The target is a YhbY family RNA-binding protein from a Betaproteobacteria bacterium.

Target sequence: MSAISPAERRALKARAQALDPVVLIGHDGLTAAVVAEIERALAAHELIKVRAGGMAREARALAMAEICERTGAAPVHSIGKVLLLWKENPQKREAERRRARALAAPIRSERPGSRSSSPPRGSAPRPGRRRTSR

Starting nanobody, numbered sequentially along the chain: QVQLVESGGGLVQPGGSLRLSCAASGIILSRYSPGWYRQAPGKQRELVARSFTRGTIVYADSVKGRFTISRDNDKSTVYLQMNSLKPEDTAVYYCNIRDPKAKDINDGTSWGQGTQVTVSS

All structures and outcomes here come from computed models of the complex, and none has been measured.

Q: The first step changes the binder's phenylalanine 52 to leucine and arginine 54 to tyrosine, both in CDR2. Phe52 lies against the target's Leu62, Ala65, Glu66 and Glu69, while Arg54 hydrogen-bonds to the backbone of Cys68 and Ala73 and rests on Gly72. Is the variant worth pursuing?

A: No, it is predicted to bind far worse, and the starting design remains the parent for the next step. The model finds no reliable placement for it. Losing a broad ring and a versatile hydrogen-bond donor together may remove too much support.

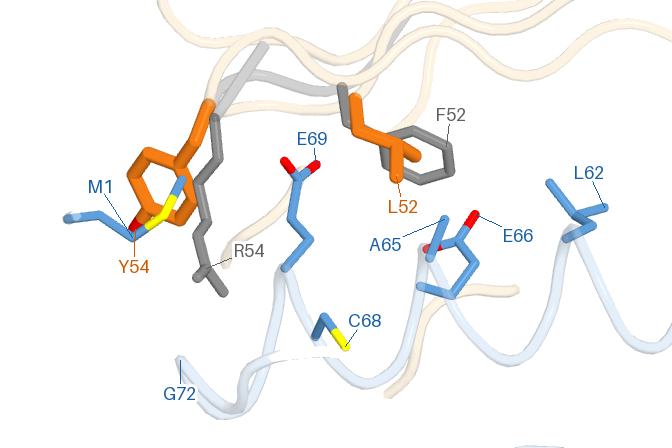
Phenylalanine 52 to leucine and arginine 54 to tyrosine, overlaid on the parent's pose near the target's Leu62, Cys68 and Glu69, with old side chains gray, new ones orange and target residues blue. These views use one predicted model apiece and draw its polar contacts as dashes; the text counts only contacts that most of the models share.

Q: In CDR3, Arg98 leans on the target's Glu66 and forms a salt bridge with it, and the backbone of Ala102 hydrogen-bonds to the target's Arg70. Would arginine 98 to lysine, with alanine 102 to valine, leave predicted binding unaffected?

A: No, predicted binding rises, and both edits enter the parent. Val102 keeps the backbone bond, while Lys98 gives up the salt bridge in this model and sits near the similarly positive Arg70. These contacts don't explain the gain, and neither edit can be credited alone.

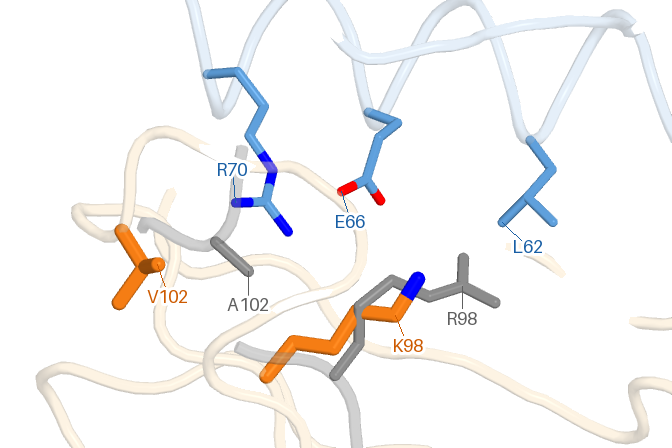
Arginine 98 to lysine and alanine 102 to valine, with the target's Leu62, Glu66 and Arg70.

Q: The binder's Thr53 nestles against the target's Glu69, hydrogen-bonding through both side chain and backbone. With threonine 53 to alanine and arginine 54 to lysine, which replaces the partner of the Cys68 and Ala73 backbone, does the design gain or lose predicted affinity?

A: It loses predicted affinity, so the parent stays. Ala53 retains only the backbone bond, and Lys54 merely brushes the target, though the binder's Ser33 picks up a hydrogen bond to Glu69. Lysine preserves the charge, but probably cannot mimic the way arginine's flat tip reaches several carbonyls. The missing threonine hydroxyl could matter too.

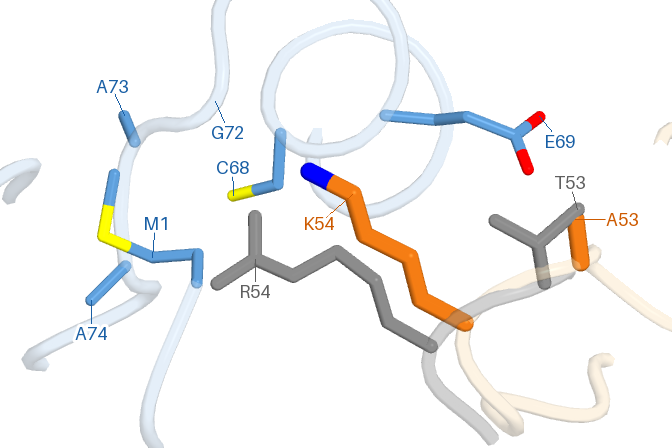
Threonine 53 to alanine and arginine 54 to lysine, beside the target's Cys68, Glu69, Gly72 and Ala73.

Q: Next come phenylalanine 52 to isoleucine, on the target helix running through Leu62 and Glu69, and aspartate 104 to proline, at a CDR3 position that grazes the target's Ala32. Is the pair predicted to enhance affinity, reduce it or be neutral?

A: It sharply reduces predicted affinity and is dropped. No convincing complex emerges. Isoleucine may cover too little of the helix, or proline may distort the loop.

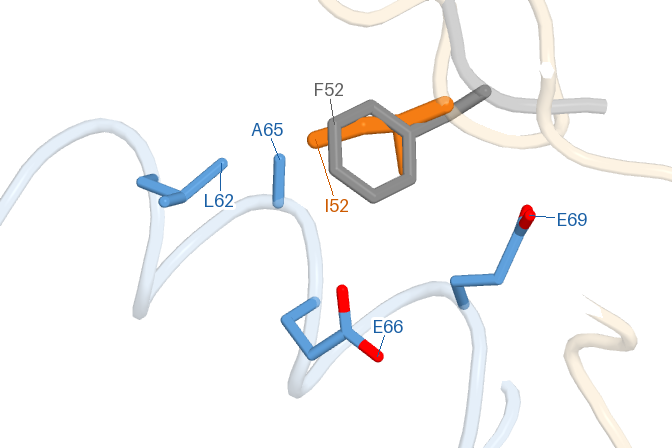
Phenylalanine 52 to isoleucine, overlaid on the parent's pose with the target's Leu62, Ala65, Glu66 and Glu69.

Q: Thr53 bonds to the target's Glu69, and Ile105 in CDR3 sits against the target's Leu30, Glu66 and Arg70. Would threonine 53 to proline and isoleucine 105 to arginine make the binder better?

A: Probably not; it looks far worse in the model, and the parent stands. Pro53 still touches Glu69 but has no hydroxyl or backbone NH to offer it. Arg105 makes no lasting contact, and Val102 loses its bond to Arg70. New contacts from the binder's Arg50 and Arg54 don't compensate, plausibly because both loops have been disturbed.

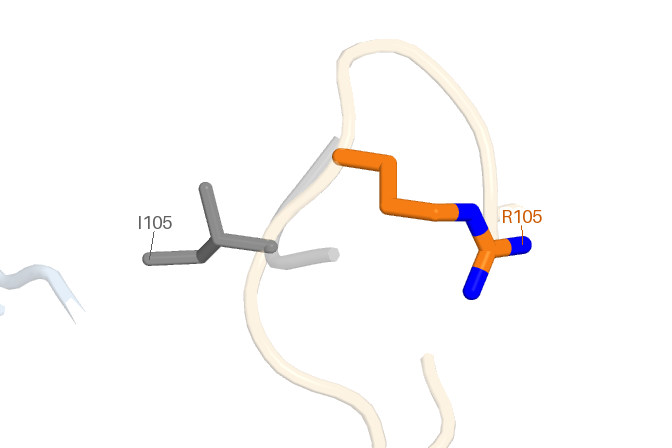
Isoleucine 105 to arginine, with the parent overlaid on the variant's pose and no target residue within drawing range.

Q: This step makes only phenylalanine 52 to leucine, replacing the ring that spans the target's Leu62, Ala65, Glu66 and Glu69. Is its predicted binding worse than the parent's?

A: Yes, far worse by prediction, so Phe52 stays. Leu52 reaches Ala65 and Glu69 but lets go of Leu62 and Glu66, and neighbouring Thr53 fits less closely against Glu69. Being hydrophobic is apparently not enough: this position seems to need a surface wide enough to bridge successive helical turns.

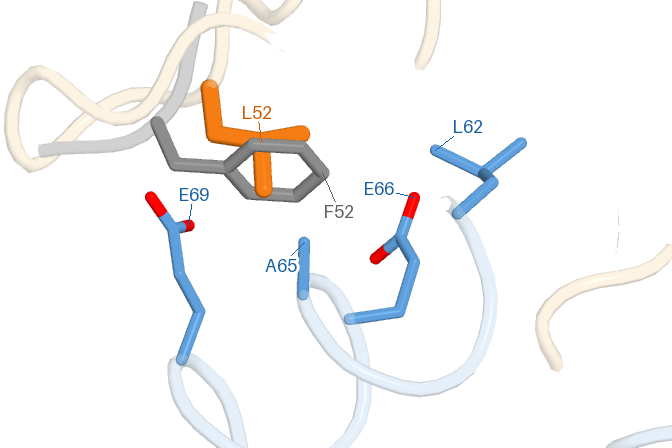
Phenylalanine 52 to leucine, facing the target's Leu62, Ala65, Glu66 and Glu69.

Q: Ser33 in CDR1 just reaches the target's Glu69, and Pro100 in CDR3 presses against it. Is a variant with serine 33 to valine and proline 100 to aspartate worth pursuing?

A: No, predicted binding is much weaker, and neither edit is kept. The model cannot settle on a docked arrangement. Aspartate would bring negative charge near the target's Glu66 and Glu69 while removing proline's rigidity, although Val33 may share the blame.

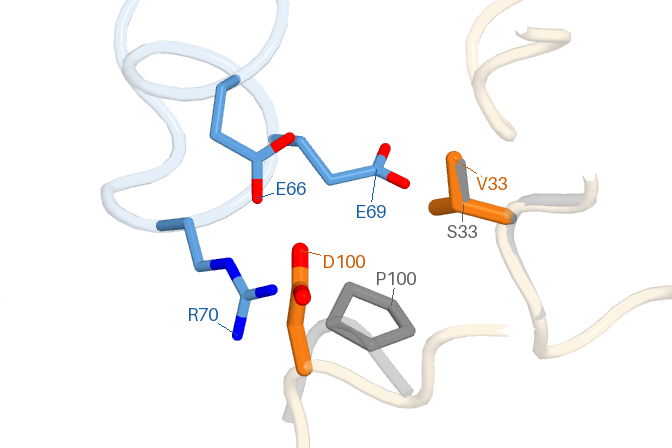
Serine 33 to valine and proline 100 to aspartate, overlaid on the parent's pose near the target's Glu66, Glu69 and Arg70.

Q: Phe52 covers the target's helix from Leu62 to Glu69, and Ile105 meets its Leu30, Glu66 and Arg70. Is it true that phenylalanine 52 to leucine, with isoleucine 105 to leucine, leaves predicted binding unaffected?

A: No, predicted binding drops, and the parent is retained. Leu105 keeps isoleucine's partners, but Leu52 again misses Leu62, and Thr53 loses its side-chain bond to Glu69. The drop is smaller than with Leu52 alone, so Leu105 may soften the damage.

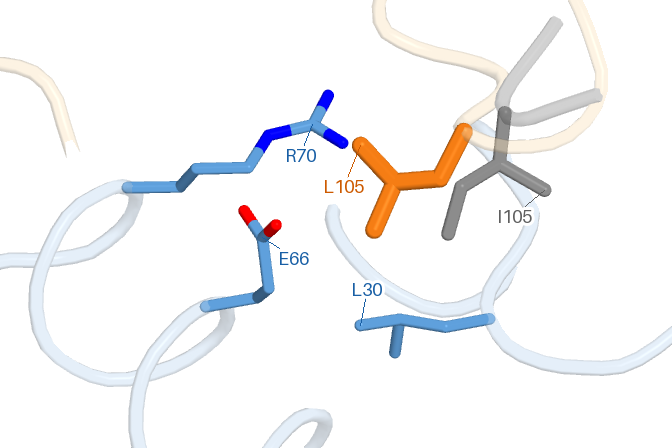
Isoleucine 105 to leucine, with the parent overlaid on the variant's pose beside the target's Leu30, Glu66 and Arg70.

Q: Arginine 54 to isoleucine replaces the side chain bonded to the target's Cys68 and Ala73 backbone, and proline 100 to aspartate replaces a ring resting on its Glu69. Is affinity expected to rise or fall?

A: It is expected to fall steeply, so both edits are discarded. There is no trustworthy bound structure. Isoleucine's side chain cannot donate hydrogen bonds and aspartate could repel Glu69, so either might be responsible.

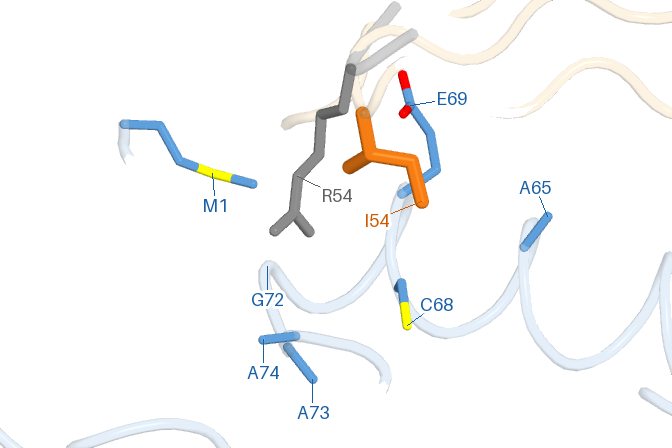
Arginine 54 to isoleucine, near the target's Cys68, Glu69, Gly72 and Ala73.

Q: Within CDR3, Pro100 contacts the target's Glu69 and Asp104 skims its Ala32. How would you classify the predicted effect on affinity of proline 100 to histidine plus aspartate 104 to tryptophan?

A: Strongly affinity-reducing in the model, which leaves the parent in place. His100 lies against Glu66 and Glu69, but Trp104 makes only glancing contact. Meanwhile Val102 loses its bond to Arg70, and Ile105 slips off Leu30 and Glu66. The larger residues seem to reshape the loop at their neighbours' expense.

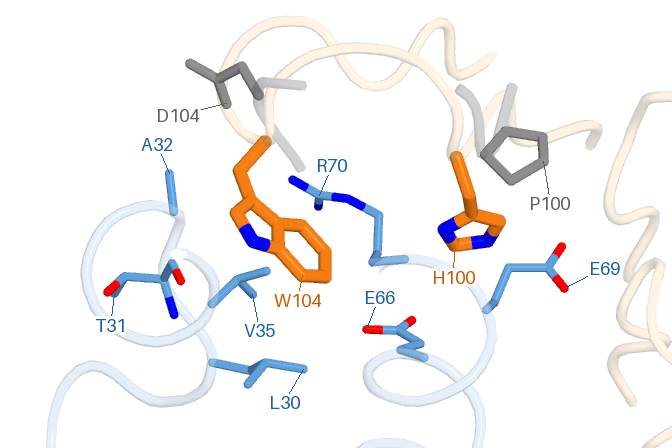
Proline 100 to histidine and aspartate 104 to tryptophan, with target residues including Leu30, Ala32, Glu66, Glu69 and Arg70.

Q: Would phenylalanine 52 to isoleucine and arginine 54 to histidine improve the binder? The old residues cover the target's Leu62 to Glu69 stretch and bond to its backbone at Cys68 and Ala73, respectively.

A: Probably not; the prediction is far worse, and the parent carries on. Ile52 reaches only Ala65 and Glu69. His54 rests against the target's Met1 and Glu69 without the backbone bonds, perhaps because it is too short to make them.

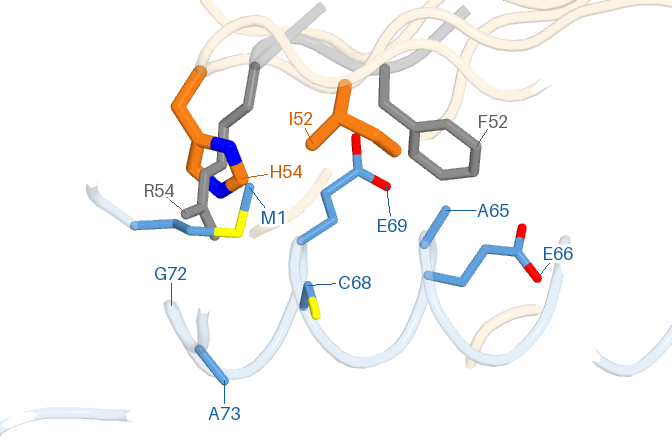
Phenylalanine 52 to isoleucine and arginine 54 to histidine, with the target's Met1, Ala65, Cys68, Glu69 and Ala73.

Q: The binder's Val58, in CDR2, sits against the target's Leu62. Is valine 58 to proline predicted to bind worse than the parent?

A: Yes, it comes out worse in the model, and valine stays. Pro58 hardly reaches Leu62, and a new backbone bond from Arg54 to Glu69 doesn't make up for it. Proline probably weakens a useful hydrophobic contact and may also strain the local backbone.

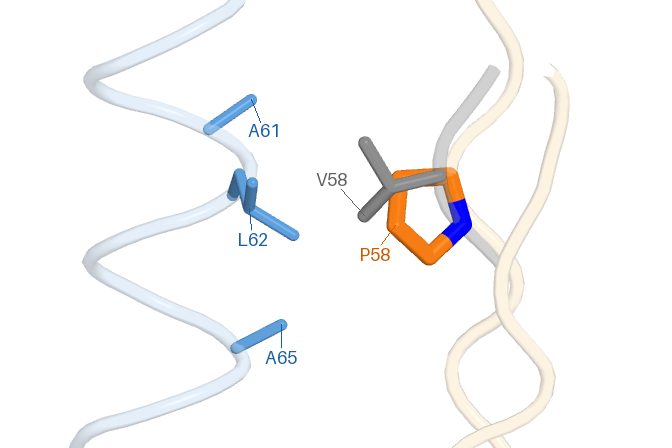
Valine 58 to proline, opposite the target's Ala61, Leu62 and Ala65.

Q: What about serine 33 to alanine, at the fringe of the target's Glu69, with valine 58 to tyrosine, against its Leu62? Is that worth pursuing?

A: Not for binding, which is predicted to be about the same, so the parent is unchanged. Ala33 remains peripheral. Tyr58 contacts the target's Glu58 and Leu62, but Phe52 loses its own contact with Leu62. The larger ring may simply trade one contact for another.

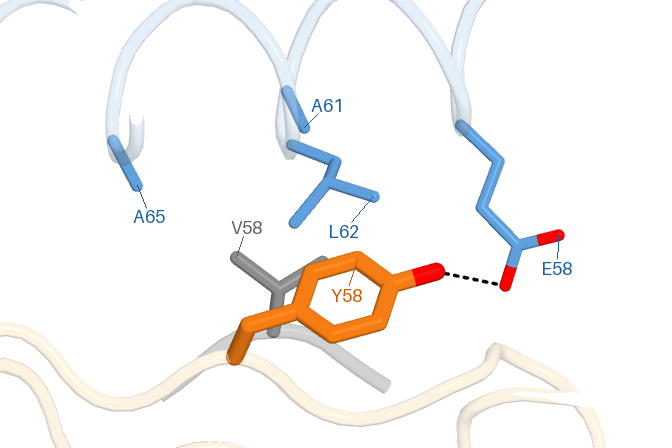
Valine 58 to tyrosine, with the target's Glu58, Ala61, Leu62 and Ala65.

Q: Here phenylalanine 52 to isoleucine stands alone, replacing the ring over the target's Leu62, Ala65, Glu66 and Glu69. Does predicted binding stay the same?

A: No, it drops heavily, and the edit is rejected. The model gives no dependable binding geometry. This edit is thus enough to account for the poor showing of the earlier pairs containing it, and it supports the idea that the ring's breadth matters.

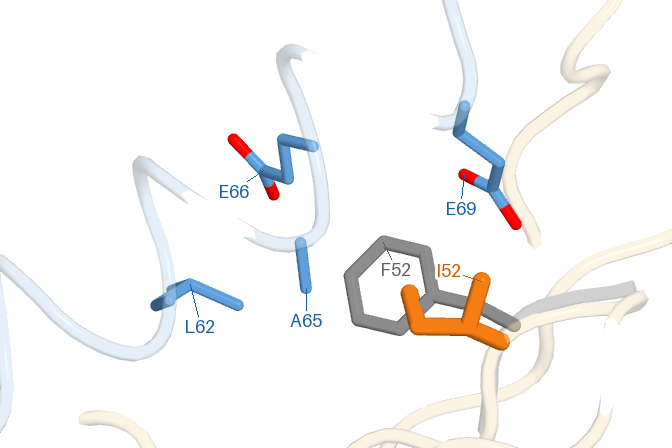
Phenylalanine 52 to isoleucine, with the target's Leu62, Ala65, Glu66 and Glu69.

Q: Thr56 in CDR2 only brushes the target's Ala65, and Asp107 in CDR3 has no consistent target contact. Do threonine 56 to tryptophan and aspartate 107 to glutamate gain or lose predicted affinity?

A: They gain predicted affinity, and both join the parent. Trp56 lies across the target's Ala65, Cys68 and Pro75, a largely nonpolar patch well suited to a big ring. Elsewhere, Arg54 adds a backbone bond to Glu69, and Ile105 trades the target's Glu66 for Thr31. Glu107 still has no regular partner, so tryptophan is the likelier contributor, though it is not tested alone.

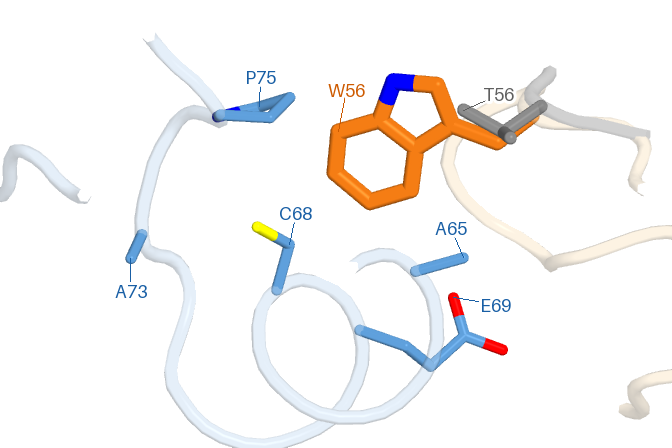
Threonine 56 to tryptophan, near the target's Ala65, Cys68 and Pro75.

Q: The binder's Ile105 now touches the target's Leu30, Thr31, Val35 and Arg70. Is isoleucine 105 to valine predicted to enhance affinity, reduce it or be neutral?

A: It enhances predicted affinity and is kept. Val105 forms a backbone-to-backbone hydrogen bond with Leu30 and nestles against Leu30, Glu66 and Arg70. The binder's Lys103 gains contact with Val35 and a salt bridge to Glu39, while Asp104 settles on Thr31. A few CDR2 contacts lapse, including Trp56 with Ala65. Trimming one carbon appears to let CDR3 seat more closely.

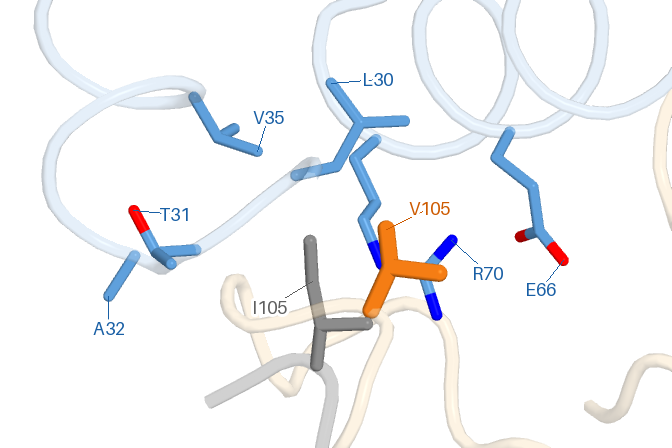
Isoleucine 105 to valine, with the target's Leu30, Thr31, Ala32, Val35, Glu66 and Arg70.

This variant is the best overall, with a confidently modelled interface and far better predicted binding than the start. It carries threonine 56 to tryptophan, arginine 98 to lysine, alanine 102 to valine, isoleucine 105 to valine and aspartate 107 to glutamate.

Final sequence: QVQLVESGGGLVQPGGSLRLSCAASGIILSRYSPGWYRQAPGKQRELVARSFTRGWIVYADSVKGRFTISRDNDKSTVYLQMNSLKPEDTAVYYCNIKDPKVKDVNEGTSWGQGTQVTVSS

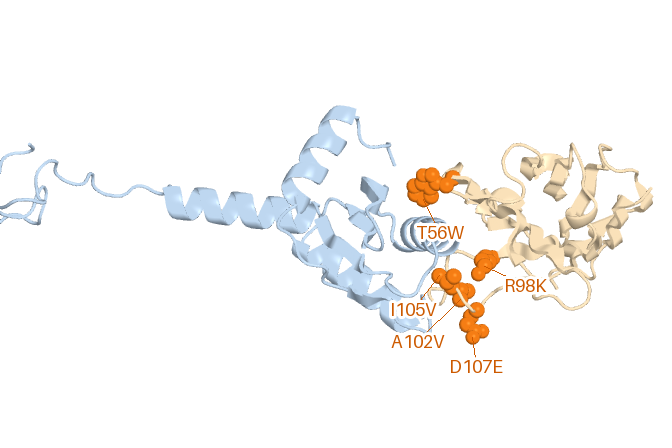
The whole final complex, with the target pale blue, the binder pale orange and side chains that differ from the start as orange spheres.

The predictions favor a binder that covers the target's helix from Leu62 to Arg70. The clearest need is the broad ring of Phe52, with Val58 and framework Leu47 also covering the target's Leu62. Beside it, the models favor a hydroxyl at binder position 53 for the target's Glu69, arginine at 54 for the backbone around Cys68 and Ala73, and a large aromatic at 56 over Cys68 and Pro75, though these preferences come from paired edits.

In CDR3, they favor keeping Pro100 against the target's Glu69 and a compact hydrophobic residue at 105 beside its Leu30. Salt bridges complete the final model, linking the binder's Lys98, Lys103 and Asp61 to the target's Glu66, Glu39 and Arg57, respectively. The predictions argue against leucine or isoleucine at binder position 52 and proline at 58. Less certainly, they also disfavor proline at 53, aspartate or histidine at 100, proline or tryptophan at 104, and arginine at 105.